# Fitting a helical minibinder to TraA

How do you grip a helix whose greasy side chains are interleaved with acids? That is the problem posed by this site on the plasmid transfer protein TraA, from an unclassified Embleya. Covering nonpolar surface generally helps binding, but burying a carboxylate without a partner carries a cost.

The target sequence, possibly one domain of the protein: MSNPILGDTELITDVALREYCDRARKAFRLLAIELNVSAEELQAFLKEVPDPPAGSGFSPSHKRARLIAGHVRTAADASQHAAASMVRAWRSFERQYELEMNPTKKKSARAFGFEGN

The starting 93-residue minibinder: DALVDIAVEALEKLFDAAEDIRKANGEDVDDYSELYLKRLRAVEKVERRNGNLDDDQRAVIDKQKEKLIKEGMKLDPDFAKKYAALAADDDDD

This is the structural model for those sequences.
Amino acid sequence: MSNPILGDTELITDVALREYCDRARKAFRLLAIELNVSAEELQAFLKEVPDPPAGSGFSPSHKRARLIAGHVRTAADASQHAAASMVRAWRSFERQYELEMNPTKKKSARAFGFEGN
Amino acid sequence: DALVDIAVEALEKLFDAAEDIRKANGEDVDDYSELYLKRLRAVEKVERRNGNLDDDQRAVIDKQKEKLIKEGMKLDPDFAKKYAALAADDDDD
């Protein structure tokens, strides 16, 4: 029998938090690969643009293409790091709330719910 | 998924602008099938450089390849043959 004092007031569980972190990680990993594909396709296309005139103040097209694609690659790297941070967020939660997640250890009552116990 | 859709739309707009620049500089519009070959090579470069793709990431790569092949086939009926021959013989990074 469930505890009627606690009722259905729990809005977030450790299972729900784990699933959120995993979905966010997957989304950032997908964005990272999409941005890498975009960077390579963009560079391949832009380096075919004719070079600007001498004395115009603009670099050759292959250099301009690499600079622009480089910024997109930086965004892809940032998305990859965001994905890794979601893994760390879950692992940190798991470590910090080890007691609340393990039934053979001391329990603490909180607004945040824990499943499996 | 919304962020991925936004990125794809922005890329397509950038390709359209780059095509307009090439046309303004007098380049041959019939080069569109070769553009799709170059884009396919770029996608394969990402695939080769990322040896640890998971199933969802591989699906992104495969979907993009399929899209590029379909668009190339609209422009050149021999596109798939040209791509297959190029991928087998020419390891162009």

All structures and binding effects here are computed by a model, not measured. Each round mutates the binder, starting from the running best, which is replaced only when the calculation favors the variant.

## The starting contacts on all three helices

Round 1 puts leucine in place of Lys38 and serine in place of Ala42, and predicted affinity falls. On the binder's second helix, Lys38 forms a salt bridge with the target's Glu48, while Ala42 rests against its Glu40 and Glu41. The variant cannot be placed reliably, so its contacts offer no explanation.

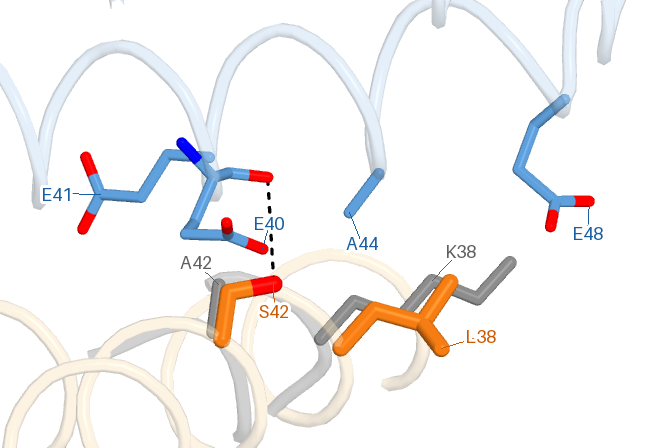
Leucine at binder position 38 and serine at 42 near Glu40, Glu41 and Glu48, with old side chains gray, new ones orange and target residues blue. Throughout, dashed lines are the polar contacts of just the one model drawn; some don't hold up in repeat predictions, and the text doesn't count them.

With tryptophan in place of Leu3, arginine in place of Phe15, lysine in place of Glu27 and aspartate in place of Lys45, round 2 is disfavored by the calculation. Its binding mode is uncertain. Plausibly, arginine replaces poorly a ring lying against the target's Leu42 and Phe45, and aspartate repels the target's Glu40, which Lys45 attracts.

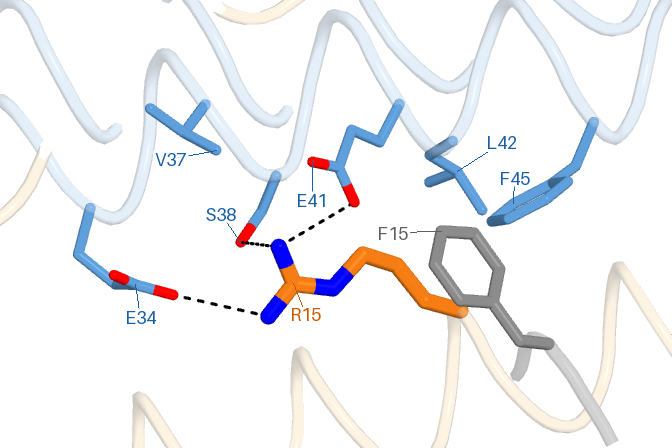
Arginine in place of binder Phe15, near the target's Glu41, Leu42 and Phe45.

Round 3 tries methionine in place of Ala18 and arginine in place of Gln57. Predicted affinity decreases, again without a dependable structure. Ala18 touches the target's Phe45, and Gln57 hydrogen-bonds to the target's Arg29, including its backbone. Setting one arginine beside another may be the trouble.

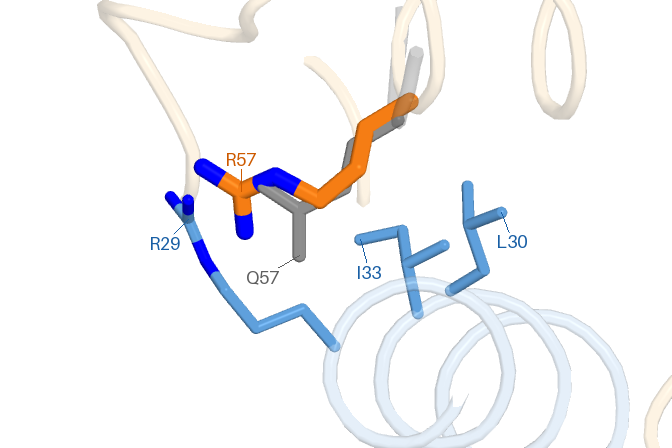
Arginine in place of binder Gln57, near the target's Arg29, Leu30 and Ile33.

## Around the target's Glu41 and Phe45

Round 4 brings alanine in place of Val8, leucine in place of Tyr32, valine in place of Leu35 and arginine in place of Gln64. Predicted affinity rises, and all four carry forward. On the third helix, Gln64's hydrogen bond to the target's Glu41 gives way to salt bridges with its Glu34 and Glu41, plus contact with Val37. Val35 still meets the target's Phe45, Ala8 only grazes its Glu34, and Leu32 makes no lasting contact. The arginine is a tempting explanation, but it does not come alone.

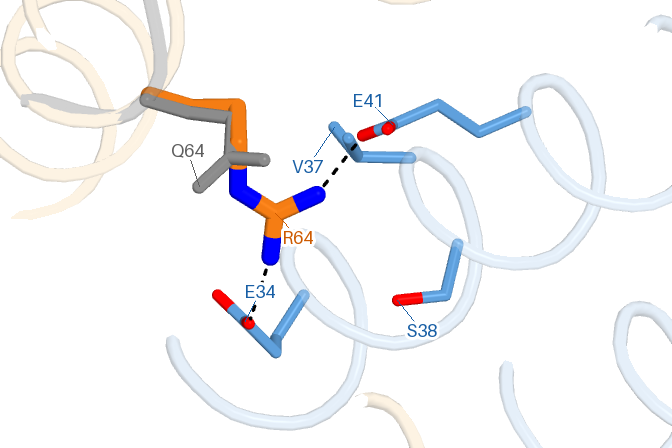
Arginine in place of binder Gln64, near the target's Glu34, Val37 and Glu41.

Phenylalanine in place of Arg22 and isoleucine in place of Val60 make up round 5, which the calculation favors. Both join the running best. Phe22, on the first helix, keeps contact with the target's Phe45 and Glu48, while position 60 switches from the target's Ile33 to Leu30. A better nonpolar fit at either spot could be responsible.

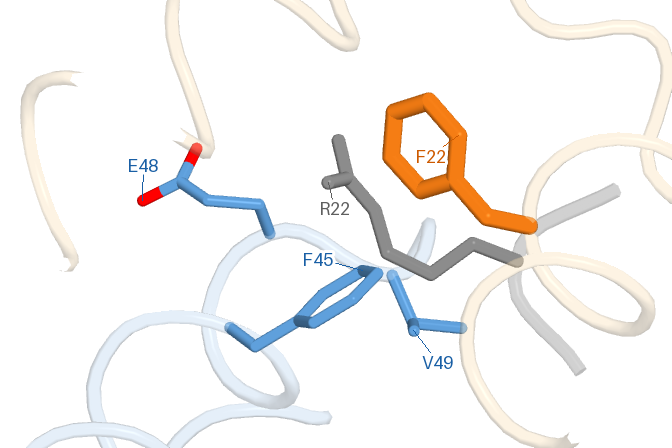
Phenylalanine in place of binder Arg22, near the target's Phe45, Glu48 and Val49.

In round 6, asparagine in place of both Leu3 and Phe15, glycine in place of Leu11 and serine in place of Ala18 make predicted affinity fall sharply. Firm contacts from binder positions 11, 15 and 18 to the target's Ser38, Glu41, Leu42 and Phe45 fade or vanish. Small or polar residues probably leave too little nonpolar surface on the first helix.

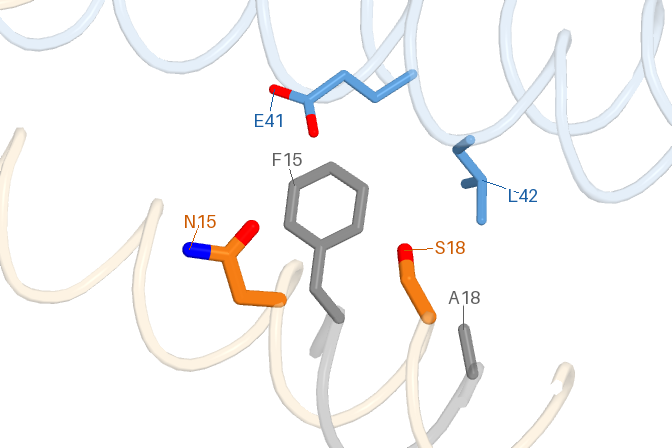
Asparagine at binder position 15 and serine at 18 near the target's Glu41 and Leu42, with the old binder overlaid on the new pose.

Round 7 combines glycine in place of Ala18, methionine in place of Phe22, isoleucine in place of Leu32 and leucine in place of Lys38. Predicted affinity holds steady. Positions 18 and 22 let go of the target's Phe45, and the salt bridge to its Glu48 disappears. New contacts from binder Arg39 and Ala42 to the target's Glu41 may compensate, though they hardly explain so much tolerance.

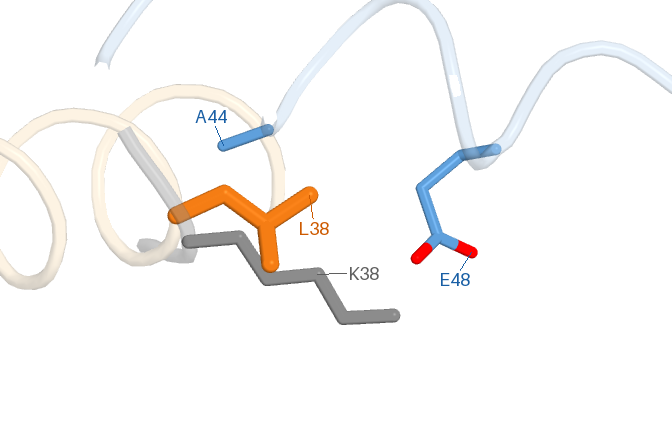
Leucine in place of binder Lys38, near the target's Ala44 and Glu48.

## The target's acids and the binder's N-terminus

Round 8 has methionine in place of Val35, histidine in place of Lys45, isoleucine in place of Arg49 and leucine in place of Arg64. The calculation strongly disfavors it and finds no trustworthy arrangement. Lys45 and Arg49 pair with the target's Glu40, and Arg64 with its Glu34 and Glu41, so stripping away this much complementary charge is a likely cause.

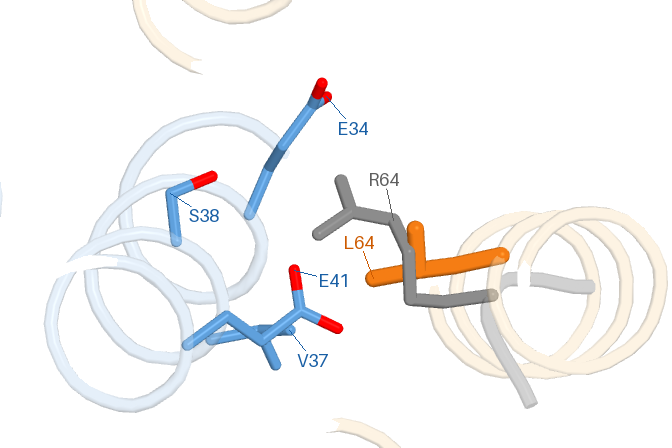
Leucine in place of binder Arg64, near the target's Glu34, Val37 and Glu41.

Glutamate in place of both Asp1 and Ala8 leaves predicted affinity essentially unchanged in round 9. Glu1 only skims the target's Ala27 and Leu30. Glu8 brings a like charge near the target's Glu34 at no evident net cost, perhaps because it sits at the rim.

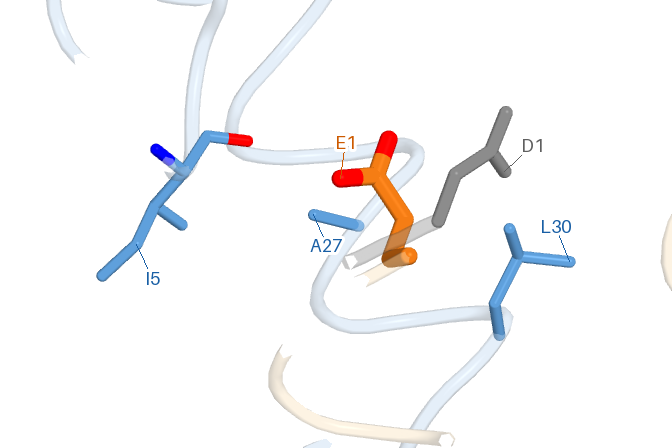
Glutamate in place of binder Asp1, near the target's Ile5, Ala27 and Leu30.

Round 10 uses isoleucine in place of Val35 and glutamine in place of Arg64, and predicted affinity stays level. Ile35 meets the target's Phe45 and Glu48 as valine does, while Gln64 trades the salt bridges for a hydrogen bond to its Glu41. A neutral hydrogen-bond donor apparently suffices here, which cautions against crediting round 4 to arginine alone. The running best keeps Val35 and Arg64.

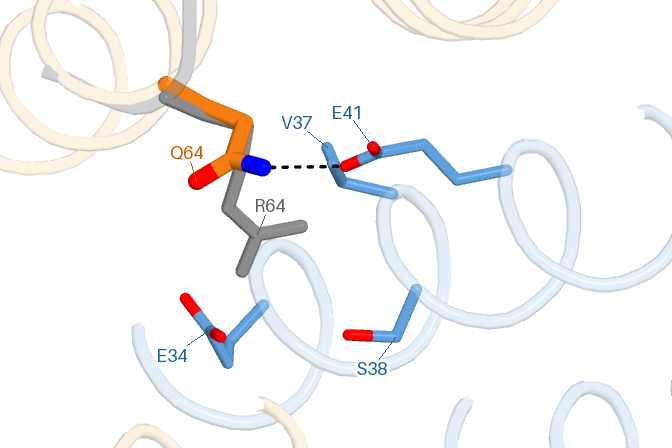
Glutamine in place of binder Arg64, near the target's Glu34, Val37 and Glu41.

## The nonpolar strip along the first helix

Round 11 introduces glycine in place of Ala18, aspartate in place of Glu19, leucine in place of Glu27 and glutamine in place of Leu53. Predicted affinity decreases. Binder positions 18, 19 and 35 loosen or lose their hold on the target's Phe45. In a loop, position 53 exchanges contact with the target's Ile33 for a hydrogen bond to Arg29. Since round 7 tolerates Gly18, the wider loss of nonpolar contact is the likelier cause.

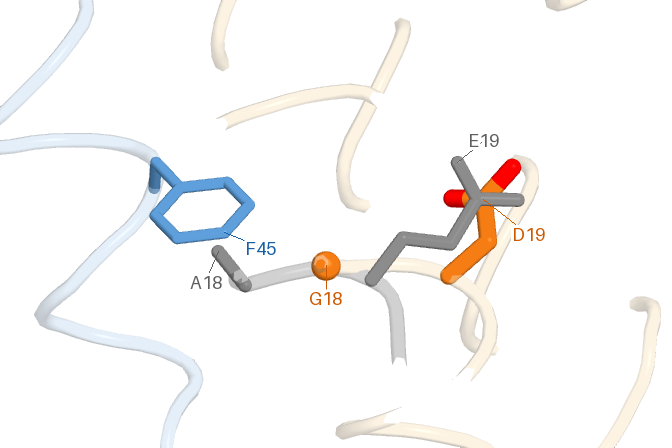
Glycine at binder position 18 and aspartate at 19 near the target's Phe45, with the old binder overlaid on the new pose.

With methionine in place of Asp1, arginine in place of Leu11, histidine in place of Arg39 and isoleucine in place of Gln57, predicted affinity falls steeply in round 12. No credible complex emerges. Suspects include a new charge facing the target's Ser38, the loss of Arg39's salt bridge to the target's Glu41, and a side chain at 57 unable to hydrogen-bond to its Arg29.

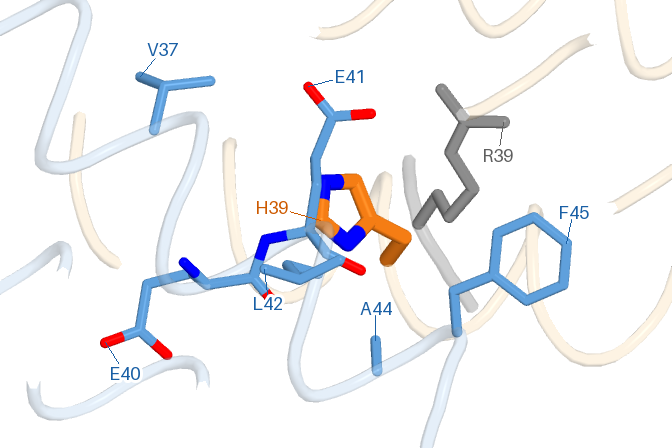
Histidine in place of binder Arg39, overlaid on the earlier design's pose near the target's Glu40, Glu41 and Phe45.

Round 13 places asparagine in place of Asp1 and methionine in place of Leu11. Predicted affinity increases, and both are kept. Asn1 settles against the target's Ala27, while Met11 retains the target's Ser38 and extends to Leu42. Methionine's flexible reach may suit this spot, although the asparagine could also contribute.

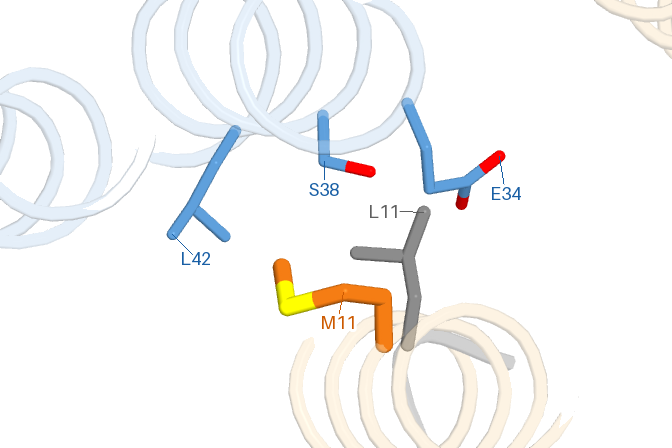
Methionine in place of binder Leu11, near the target's Glu34, Ser38 and Leu42.

Tyrosine in place of Glu19, alanine in place of Leu32, and glutamate in place of both Lys38 and Arg64 leave round 14 heavily disfavored by the calculation. Tyr19 does lean on the target's Phe45, but the salt bridges to its Glu34, Glu41 and Glu48 are gone, and Glu64 sits close to that same Glu41. Neutral residues pass at 38 and 64 in rounds 7 and 10, so repulsion is a better guess than lost attraction alone.

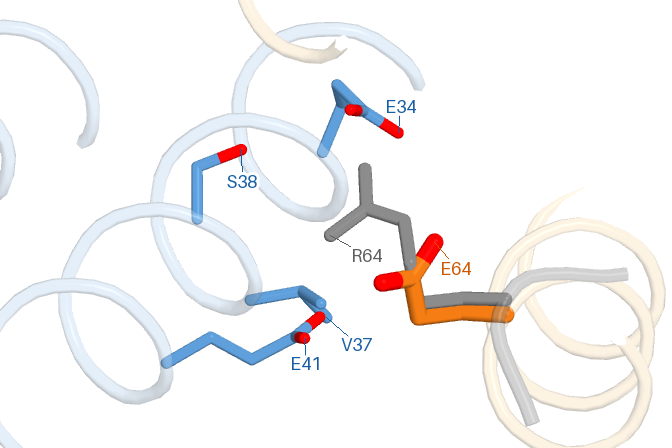
Glutamate in place of binder Arg64, near the target's Glu34, Val37 and Glu41.

Round 15 takes methionine in place of Leu14, isoleucine in place of Ala18, glycine in place of Glu27 and glutamate in place of Asp56. Predicted affinity rises, giving a new running best with all four. Ile18 reaches the target's Leu46 as well as Phe45, while the other mutated positions keep their partners. Binder Asn25 and Leu32 also engage the target's Val49 and Phe45, respectively. Fuller nonpolar coverage probably outweighs Gln57's lost hydrogen bond to the target's backbone.

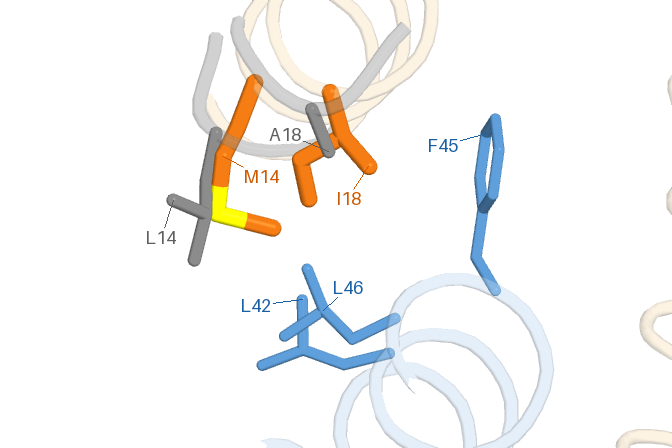
Isoleucine at binder position 18 and methionine at 14, near the target's Leu42, Phe45 and Leu46.

## The Phe45 patch and the binder's periphery

In round 16, methionine in place of Ala8, asparagine in place of Glu19, leucine in place of Phe22 and valine in place of Glu56 produce a large decrease in predicted affinity. Met8 gains contact with the target's Glu34, and Val56 keeps its Leu30. However, binder positions 19, 32 and 39 withdraw from the target's Phe45, Leu22 loses its Glu48, and Asn25 loses its Val49. This collective loosening may explain the result, since losing the ring at 22 is tolerated in round 7.

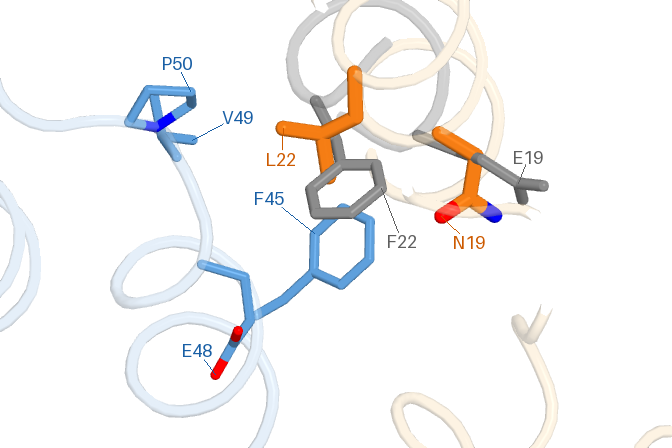
Leucine at binder position 22 and asparagine at 19, near the target's Phe45, Glu48 and Val49.

Arginine in place of Glu44 and glutamine in place of Arg58 have no appreciable effect on predicted affinity in round 17. Neither position engages the target consistently, before or after, which suggests that charge matters mainly where it meets a partner.

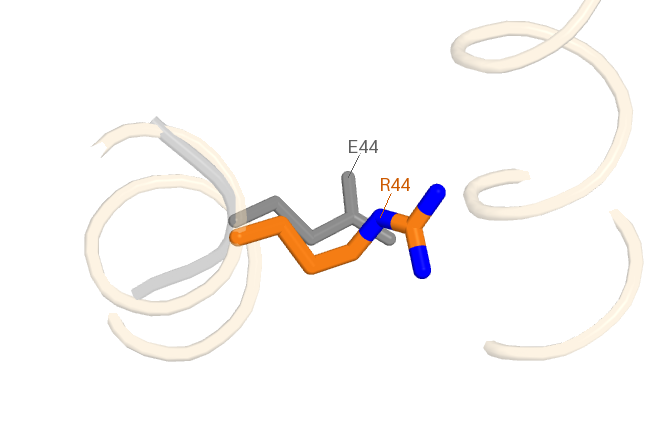
Arginine in place of binder Glu44, with no target residue near enough to show.

Round 18 tests tyrosine in place of both Ile18 and Arg64, aspartate in place of Phe22 and methionine in place of Leu53. Predicted affinity falls a long way, and the binder shifts. Tyr18 loses the target's Leu46, Asp22 disengages, and Tyr64 offers the target's Glu41 a hydrogen bond instead of a salt bridge. Met53 stays on the target's Ile33, but binder Met11 and Phe15 leave its Ser38 and Leu42. Bulky rings and an acid beside the nonpolar patch may together spoil the fit.

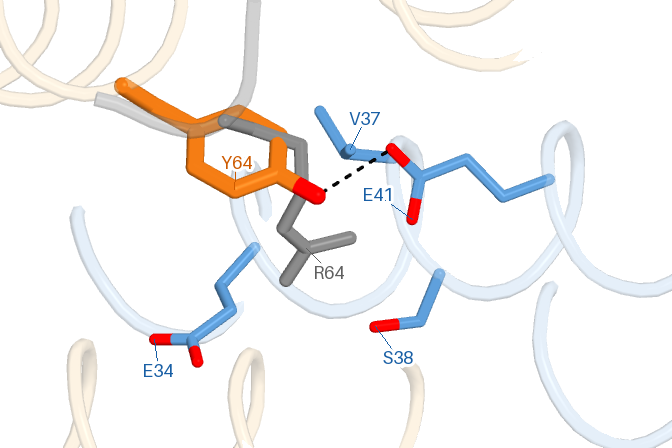
Tyrosine in place of binder Arg64, near the target's Glu34, Val37 and Glu41.

## What TraA wants from a binder

The best design overall comes from round 15 and carries the mutations of rounds 4, 5, 13 and 15. Its predicted affinity is far above the starting design's, and its interface is modelled with confidence.

The final sequence: NALVDIAAEAMEKMFDAIEDIFKANGGDVDDLSEVYLKRLRAVEKVERRNGNLDDEQRAIIDKRKEKLIKEGMKLDPDFAKKYAALAADDDDD

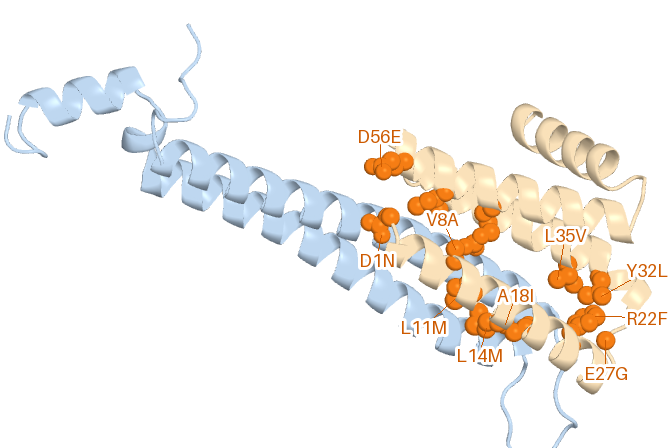
The final complex, with the target pale blue, the binder pale orange and side chains that differ from the start as orange spheres.

Because the mutations come in groups, individual preferences remain inferences. The predictions favor a nonpolar strip on the binder's first helix, with Met11, Met14, Phe15, Ile18 and Phe22 covering the target's Ser38, Leu42, Phe45, Leu46 and Val49. Binder Glu19, Leu32 and a branched residue at 35 complete the surroundings of the target's Phe45. At the other end, binder Val4, Leu53, Ile60 and Ile61 cover the target's Leu30, Leu31 and Ile33, with Gln57 hydrogen-bonding to its Arg29.

For the target's acids, the predictions favor binder Arg39 opposite Glu41, binder Lys45 and Arg49 opposite Glu40, and arginine or glutamine at binder position 64. Lys38 pairs with the target's Glu48 but appears less critical.

The calculation disfavors designs that put polar or charged residues at binder positions 11 and 15, acids at 22, 38, 45 or 64, or tyrosines at 18 and 64, as well as those that replace Gln57 or remove several positive charges from the interface at once.